The starting design is a 71-residue helical minibinder that lays its first and third helices against chemotaxis response regulator protein-glutamate methylesterase 1 from Nitrososphaerota. Every structure and binding effect described here is computed, not measured.

Target sequence: MEKTVIIVDDNRKIIEAVSDLLVKHSFKVLGTGINGQEAVNLYKSLNPDYVVMDIEMPKYDGLYGIDEILKVDFDAKIIVMSTDEKYEQQTIGKAARFLVKPNQIISLPKILNSI

Starting binder: MSARSAASRRRDQREMNEAWEPLLDLLAEWRAARGRPRARRAVKRRAEELIESFSPEERRVFRGMLDELMN

Here is the predicted structure of the unmutated complex.
């Protein structure tokens, strides 16, 4: 059973690294985006099982993306990544998990499979 | 084990983030060298040399990434 994901981060090299990791662990990457508005649009059009999303992105950040995706699907499974742990409090009750990058990126396949 | 101070954790996290950038560059080189095993071995050696210059904590994190992403 192939689980699907979208990856949203304004750093293309991070998108590619996370995509390689998830594909290696049998996830299907349906699409990628660079801000929170693209995250919402991808979610609506692709119906992924998971969203993996950075917080600090220009214009439409990940906190915006979380709120907008949850308006579309209250049960959306959103995993948020950030270089700064200060954002964790703002995701409580919204994101399924908060990960610190780069430290916890390699745990991502295990975390996605646990939720 | 006692928790380290918040200031120390922020400094360590900033150093981790800065160390991550050159590894991302090497991962991009690794992807570009698909189908060229000698080129991929050279990139992997450079990544291994890079992470040996890091602190023990940084080496653990980035060794895990190297093992996952460059094999």

From the binder's first helix, W20 meets a hydrophobic patch formed by target I14, P102 and I105, flanked by binder M16 and L24. The same helix makes salt bridges from R9 to target E85, from D25 to target K13, and from R31 to target E16 and D20. The third helix sets V61, F62 and M65 around target P102, N103 and I106, and brings E68 and L69 against target L21. Each trial makes one or two replacements in the best design so far, called the baseline.

In trial 1, for M16→H/R31→A, the model expects binding to fall sharply. Histidine keeps the methionine's contact with target P102 but loses target N103, and alanine is too short and lacks the charge to pair with target E16 and D20. Either replacement could account for much of the loss.

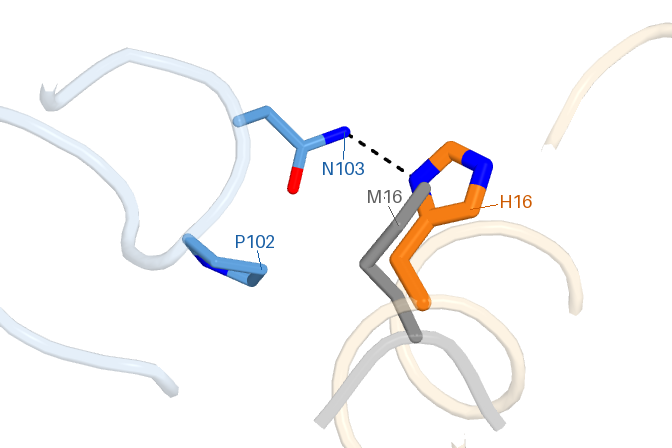
Binder M16→H beside target P102 and N103, with the old side chain in gray, the new one in orange and target residues in blue. Only one of the repeated predictions is pictured each time, with dashes for its possible hydrogen bonds; some don't hold up in repeat predictions, and the text doesn't count them.

With W20→M/L24→V in trial 2, the binder's predicted hold loosens greatly. Methionine reaches the same three target residues as tryptophan, while valine keeps target K13 but falls short of target I14. Binder M65 also leaves target P102. Losing a ring and shortening its neighbor probably thins the cover over the hydrophobic patch.

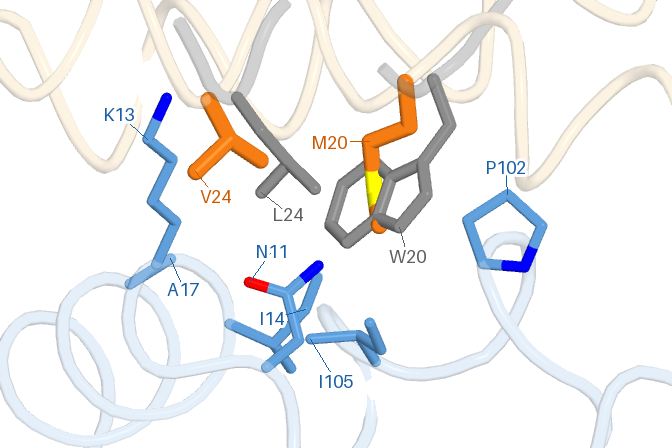
Binder W20→M/L24→V among target K13, I14, P102 and I105.

Compared with the baseline, the binder carrying R31→G/E68→H in trial 3 shows a large loss of computed affinity. Glycine gives up both of the arginine's salt bridges and may destabilize the helix. Binder E68 lies against target L21 and H25 and hydrogen-bonds to H25, with a backbone hydrogen bond to target K24, whereas histidine only grazes these residues.

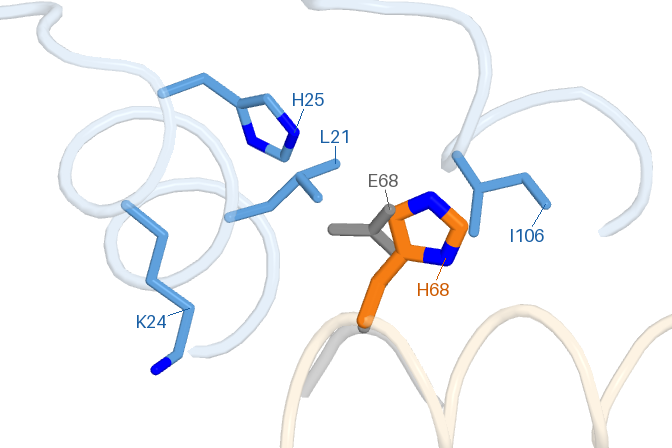
Binder E68→H near target L21, K24, H25 and I106.

In trial 4, the E21→L/R31→H variant's modelled affinity sinks below the baseline. Binder E21 has only a glancing contact with target N11 to lose. Histidine at 31 still rests against target E16 and D20 but forms no salt bridges, as suits a mostly neutral side chain. Contacts gained elsewhere apparently do not compensate.

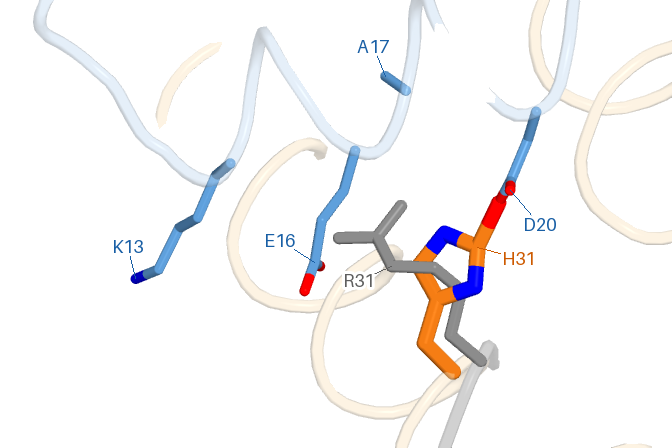
Binder R31→H facing target K13, E16, A17 and D20.

The interaction made by the R11→Q/S55→T variant in trial 5 is predicted to keep roughly the baseline's strength. Neither position engages the target steadily, before or after. Like losses, level results are not carried forward.

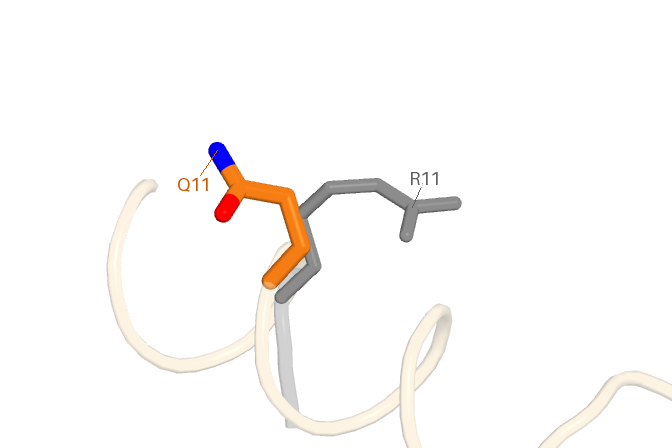
Binder R11→Q, with no target residue near enough to draw.

Owing to E68→W in trial 6, the modelled complex weakens severely. Tryptophan retains contact with target L21 and H25 and adds I106, but the hydrogen bonds to target K24 and H25 disappear. This single replacement suggests that extra nonpolar surface is a poor exchange for the glutamate's polar contacts.

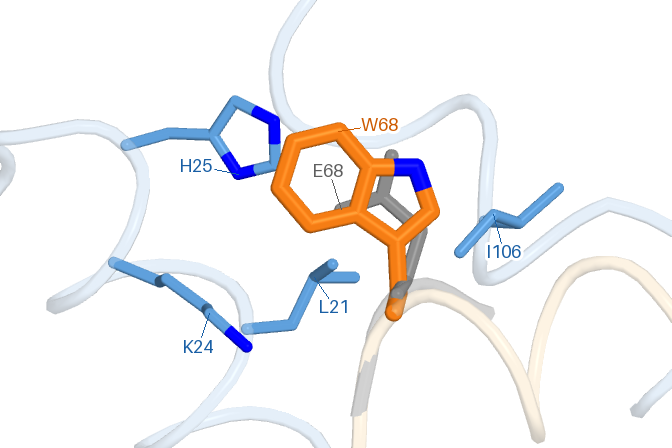
Binder E68→W beside target L21, K24, H25 and I106.

For R31→N in trial 7, the model expects binding to fall. Asparagine hydrogen-bonds to target E16 and D20, so the partners stay the same while the salt bridges go. Two carboxylates a helical turn apart seem to prefer a long, positive side chain to a short, neutral donor.

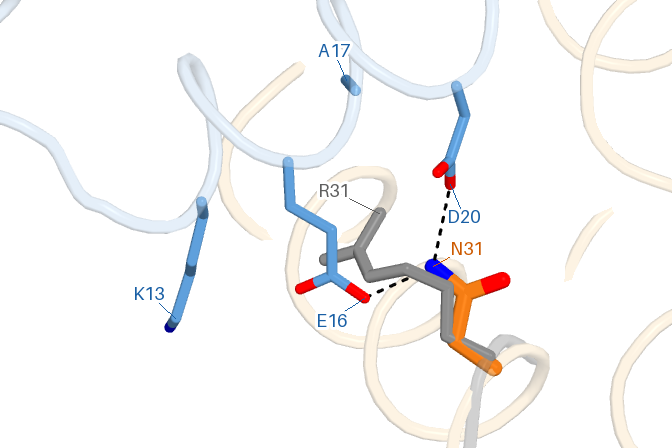
Binder R31→N opposite target E16 and D20.

With W20→F in trial 8, the predicted hold on the target tightens. Phenylalanine touches target I14, P102 and I105 just as tryptophan does, and binder L69 loses its contact with target D20, so the contacts alone do not explain the gain. The smaller, wholly nonpolar ring may fit the patch more comfortably. This variant becomes the baseline.

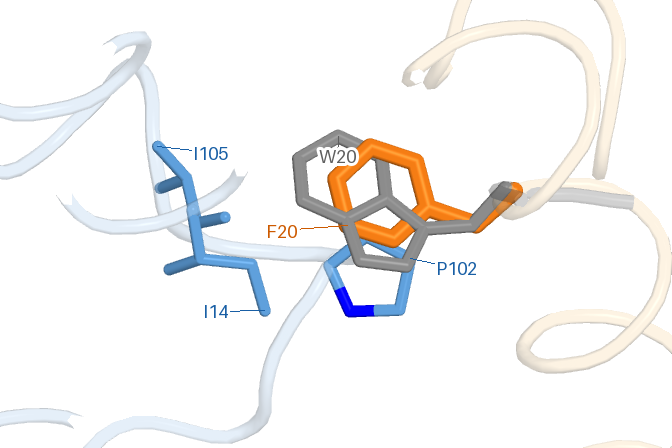
Binder W20→F against target I14, P102 and I105.

Against this baseline, the binder carrying F20→L/V61→A in trial 9 shows a steep drop in predicted affinity. Leucine keeps target P102 but loses I14 and I105, while alanine no longer reaches target N103. Both helices give up packing, which a new hydrogen bond from binder E21 to target N11 does not appear to repay.

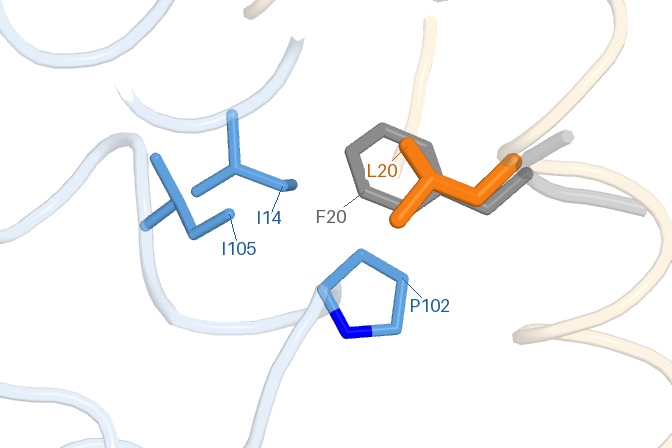
Binder F20→L beside target I14, P102 and I105.

In trial 10, the R63→L variant's computed affinity stays about level with the baseline. Although position 63 belongs to the binder's third helix, neither side chain makes lasting contact with the target. Binder E68 picks up target I106 without evident benefit.

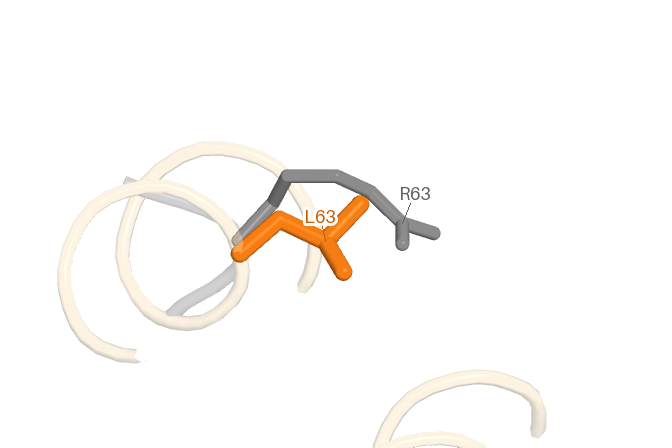
Binder R63→L, with no target residue in drawing range.

The interaction made by the E68→N/L69→F variant in trial 11 is expected to lose much of its strength. Asparagine preserves the backbone hydrogen bond to target K24 and touches target I106, but lets go of target L21 and H25. Phenylalanine extends the leucine's contact with target L21 to A17 and I106. The lost grip on target H25 is a plausible cause, though the two effects are not separated.

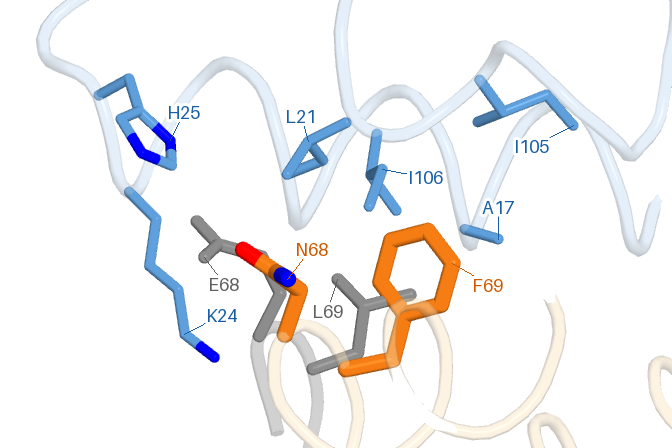
Binder E68→N/L69→F among target A17, L21, K24, H25 and I106.

Owing to F20→L alone in trial 12, the computed complex weakens. Leucine again reaches only P102 of the target patch, despite new polar links from binder E21 to target N11 and K13. Phenylalanine's broader span therefore seems to matter, and the heavier loss in trial 9 suggests that V61→A adds a cost of its own.

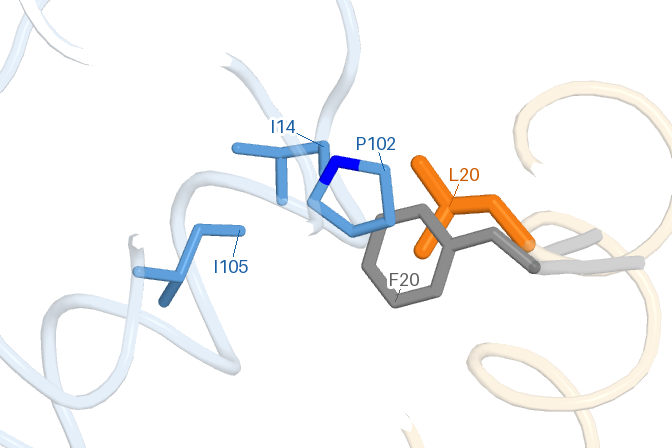
Binder F20→L with target I14, P102 and I105.

For N71→D in trial 13, the model expects binding to hold about steady. The binder's last residue trades a hydrogen bond with target K24 for a salt bridge. At a chain end, probably mobile and exposed to water, such a charge pair may add little.

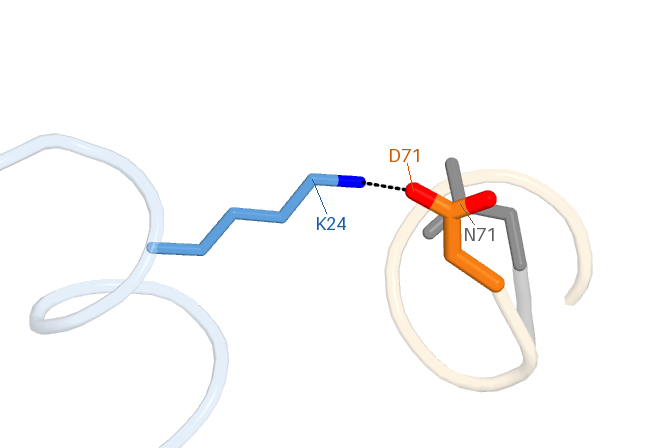
Binder N71→D next to target K24.

With N17→L/L69→F in trial 14, the binder's modelled hold loosens. Leucine keeps target T83 and adds P102, while phenylalanine keeps target L21 and adds A17. These fuller contacts do not account for the decline. Both variants containing L69→F fare worse, but neither tests it alone.

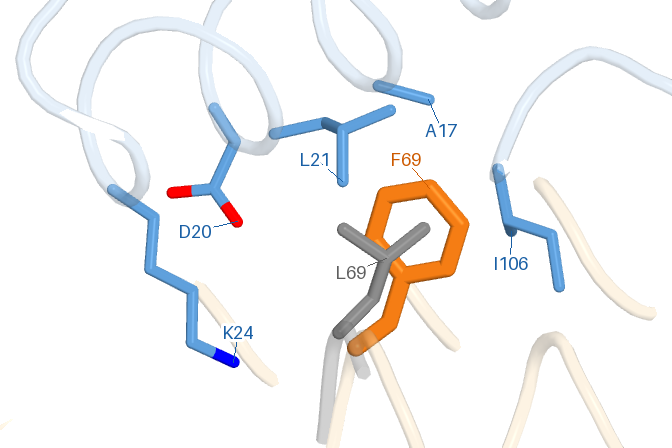
Binder L69→F near target A17, D20, L21, K24 and I106.

Relative to the baseline, the binder carrying L27→V/E68→V in trial 15 shows a large loss of predicted affinity. Position 27 gives up a faint touch on target A17. Valine at 68 contacts target L21 and I106 and retains the backbone hydrogen bond to target K24, but loses target H25. Two β-branched residues may also sit poorly in the helices.

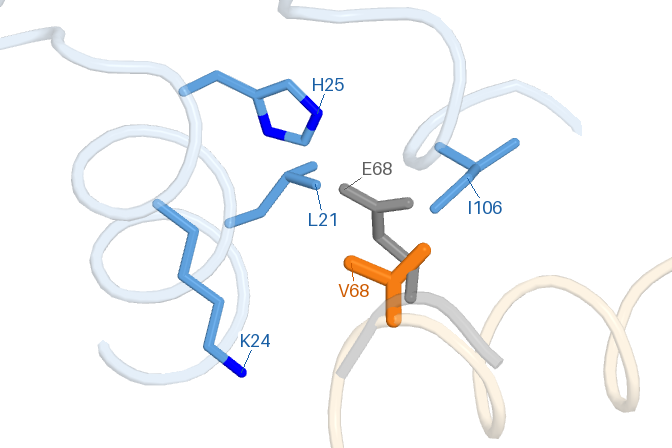
Binder E68→V facing target L21, K24, H25 and I106.

In trial 16, the L23→F/E58→Q variant's computed affinity rises above the baseline. Neither position has a steady target partner, before or after, yet binder L27 now settles against target A17, V61 against target P102, and E68 against target I106. The effect is presumably indirect, perhaps a shift in how the helices sit, and cannot be assigned to either replacement. Both enter the baseline.

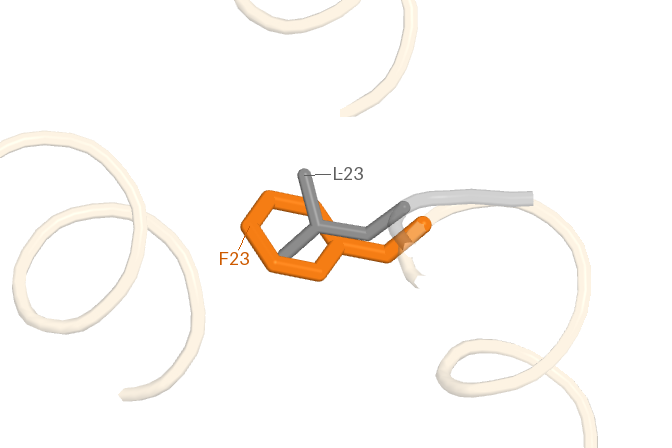
Binder L23→F, with no target residue close enough to show.

The interaction made by the G64→A/L66→F variant in trial 17 keeps about the same predicted strength. The alanine's methyl group meets target I106, which glycine only brushes, but binder M65 loses that same partner, so the changes may cancel. Position 66 stays out of the interface.

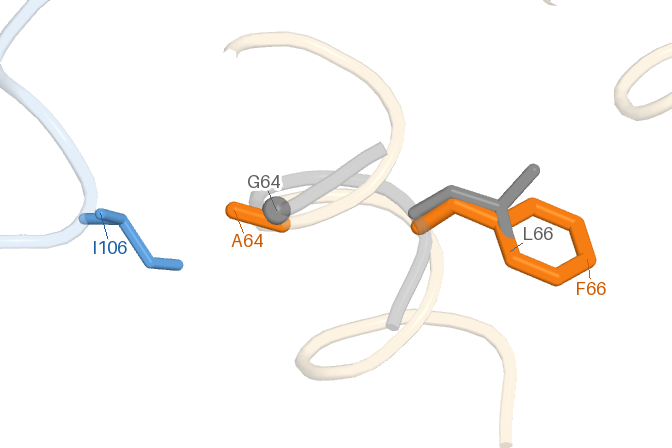
Binder G64→A/L66→F with target I106.

After R34→K/R36→Q in trial 18, the modelled complex remains much as before. Both positions lie in a binder loop with no persistent target contact, which probably explains why a positive charge can be spared here.

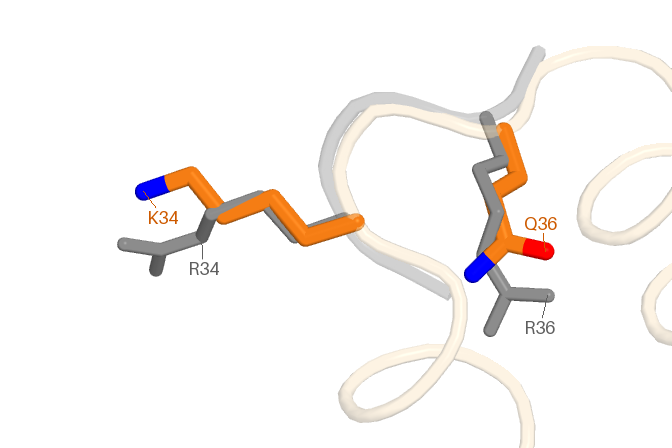
Binder R34→K/R36→Q, with no target residue near enough to appear.

For R4→S/F20→W in trial 19, the model expects binding to fall. Position 4 has no stable target contact in either form. Tryptophan covers target I14, P102 and I105 and even adds K101. Read with trial 8, this points to the larger ring as the likely cause, with fit counting for more than reach.

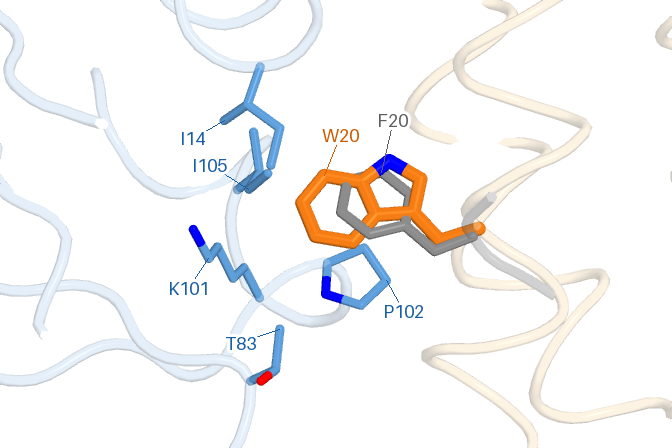
Binder F20→W among target I14, T83, K101, P102 and I105.

The best design is that of trial 16, carrying W20→F/L23→F/E58→Q. It is predicted to bind far better than the start, and its interface is modelled with confidence.

Final binder: MSARSAASRRRDQREMNEAFEPFLDLLAEWRAARGRPRARRAVKRRAEELIESFSPEQRRVFRGMLDELMN

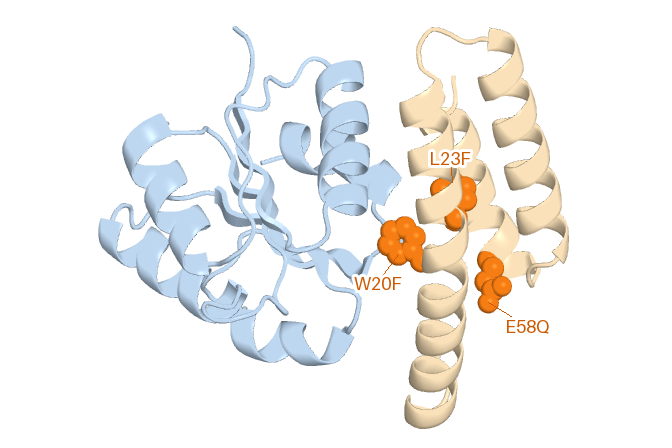
The final complex, with the target in pale blue, the binder in pale orange and the side chains of W20→F/L23→F/E58→Q as orange spheres.

The predictions favor a binder with a hydrophobic center and specific polar anchors. Target I14, P102 and I105 prefer phenylalanine at binder position 20 to either tryptophan or leucine. Target E16 and D20 favor arginine at 31, and target L21, K24 and H25 favor glutamate at 68, the only residue tried there that hydrogen-bonds to H25. Binder M16, L24, V61 and L69 supply surrounding nonpolar contact and seem best kept, while F23 and Q58 together help from outside the interface, although the evidence for all six comes from paired replacements. The changes to avoid are neutralizing position 31, exchanging the glutamate at 68 for bulk, and trimming side chains around the hydrophobic patch. Added contacts alone are no sure guide to better predicted binding.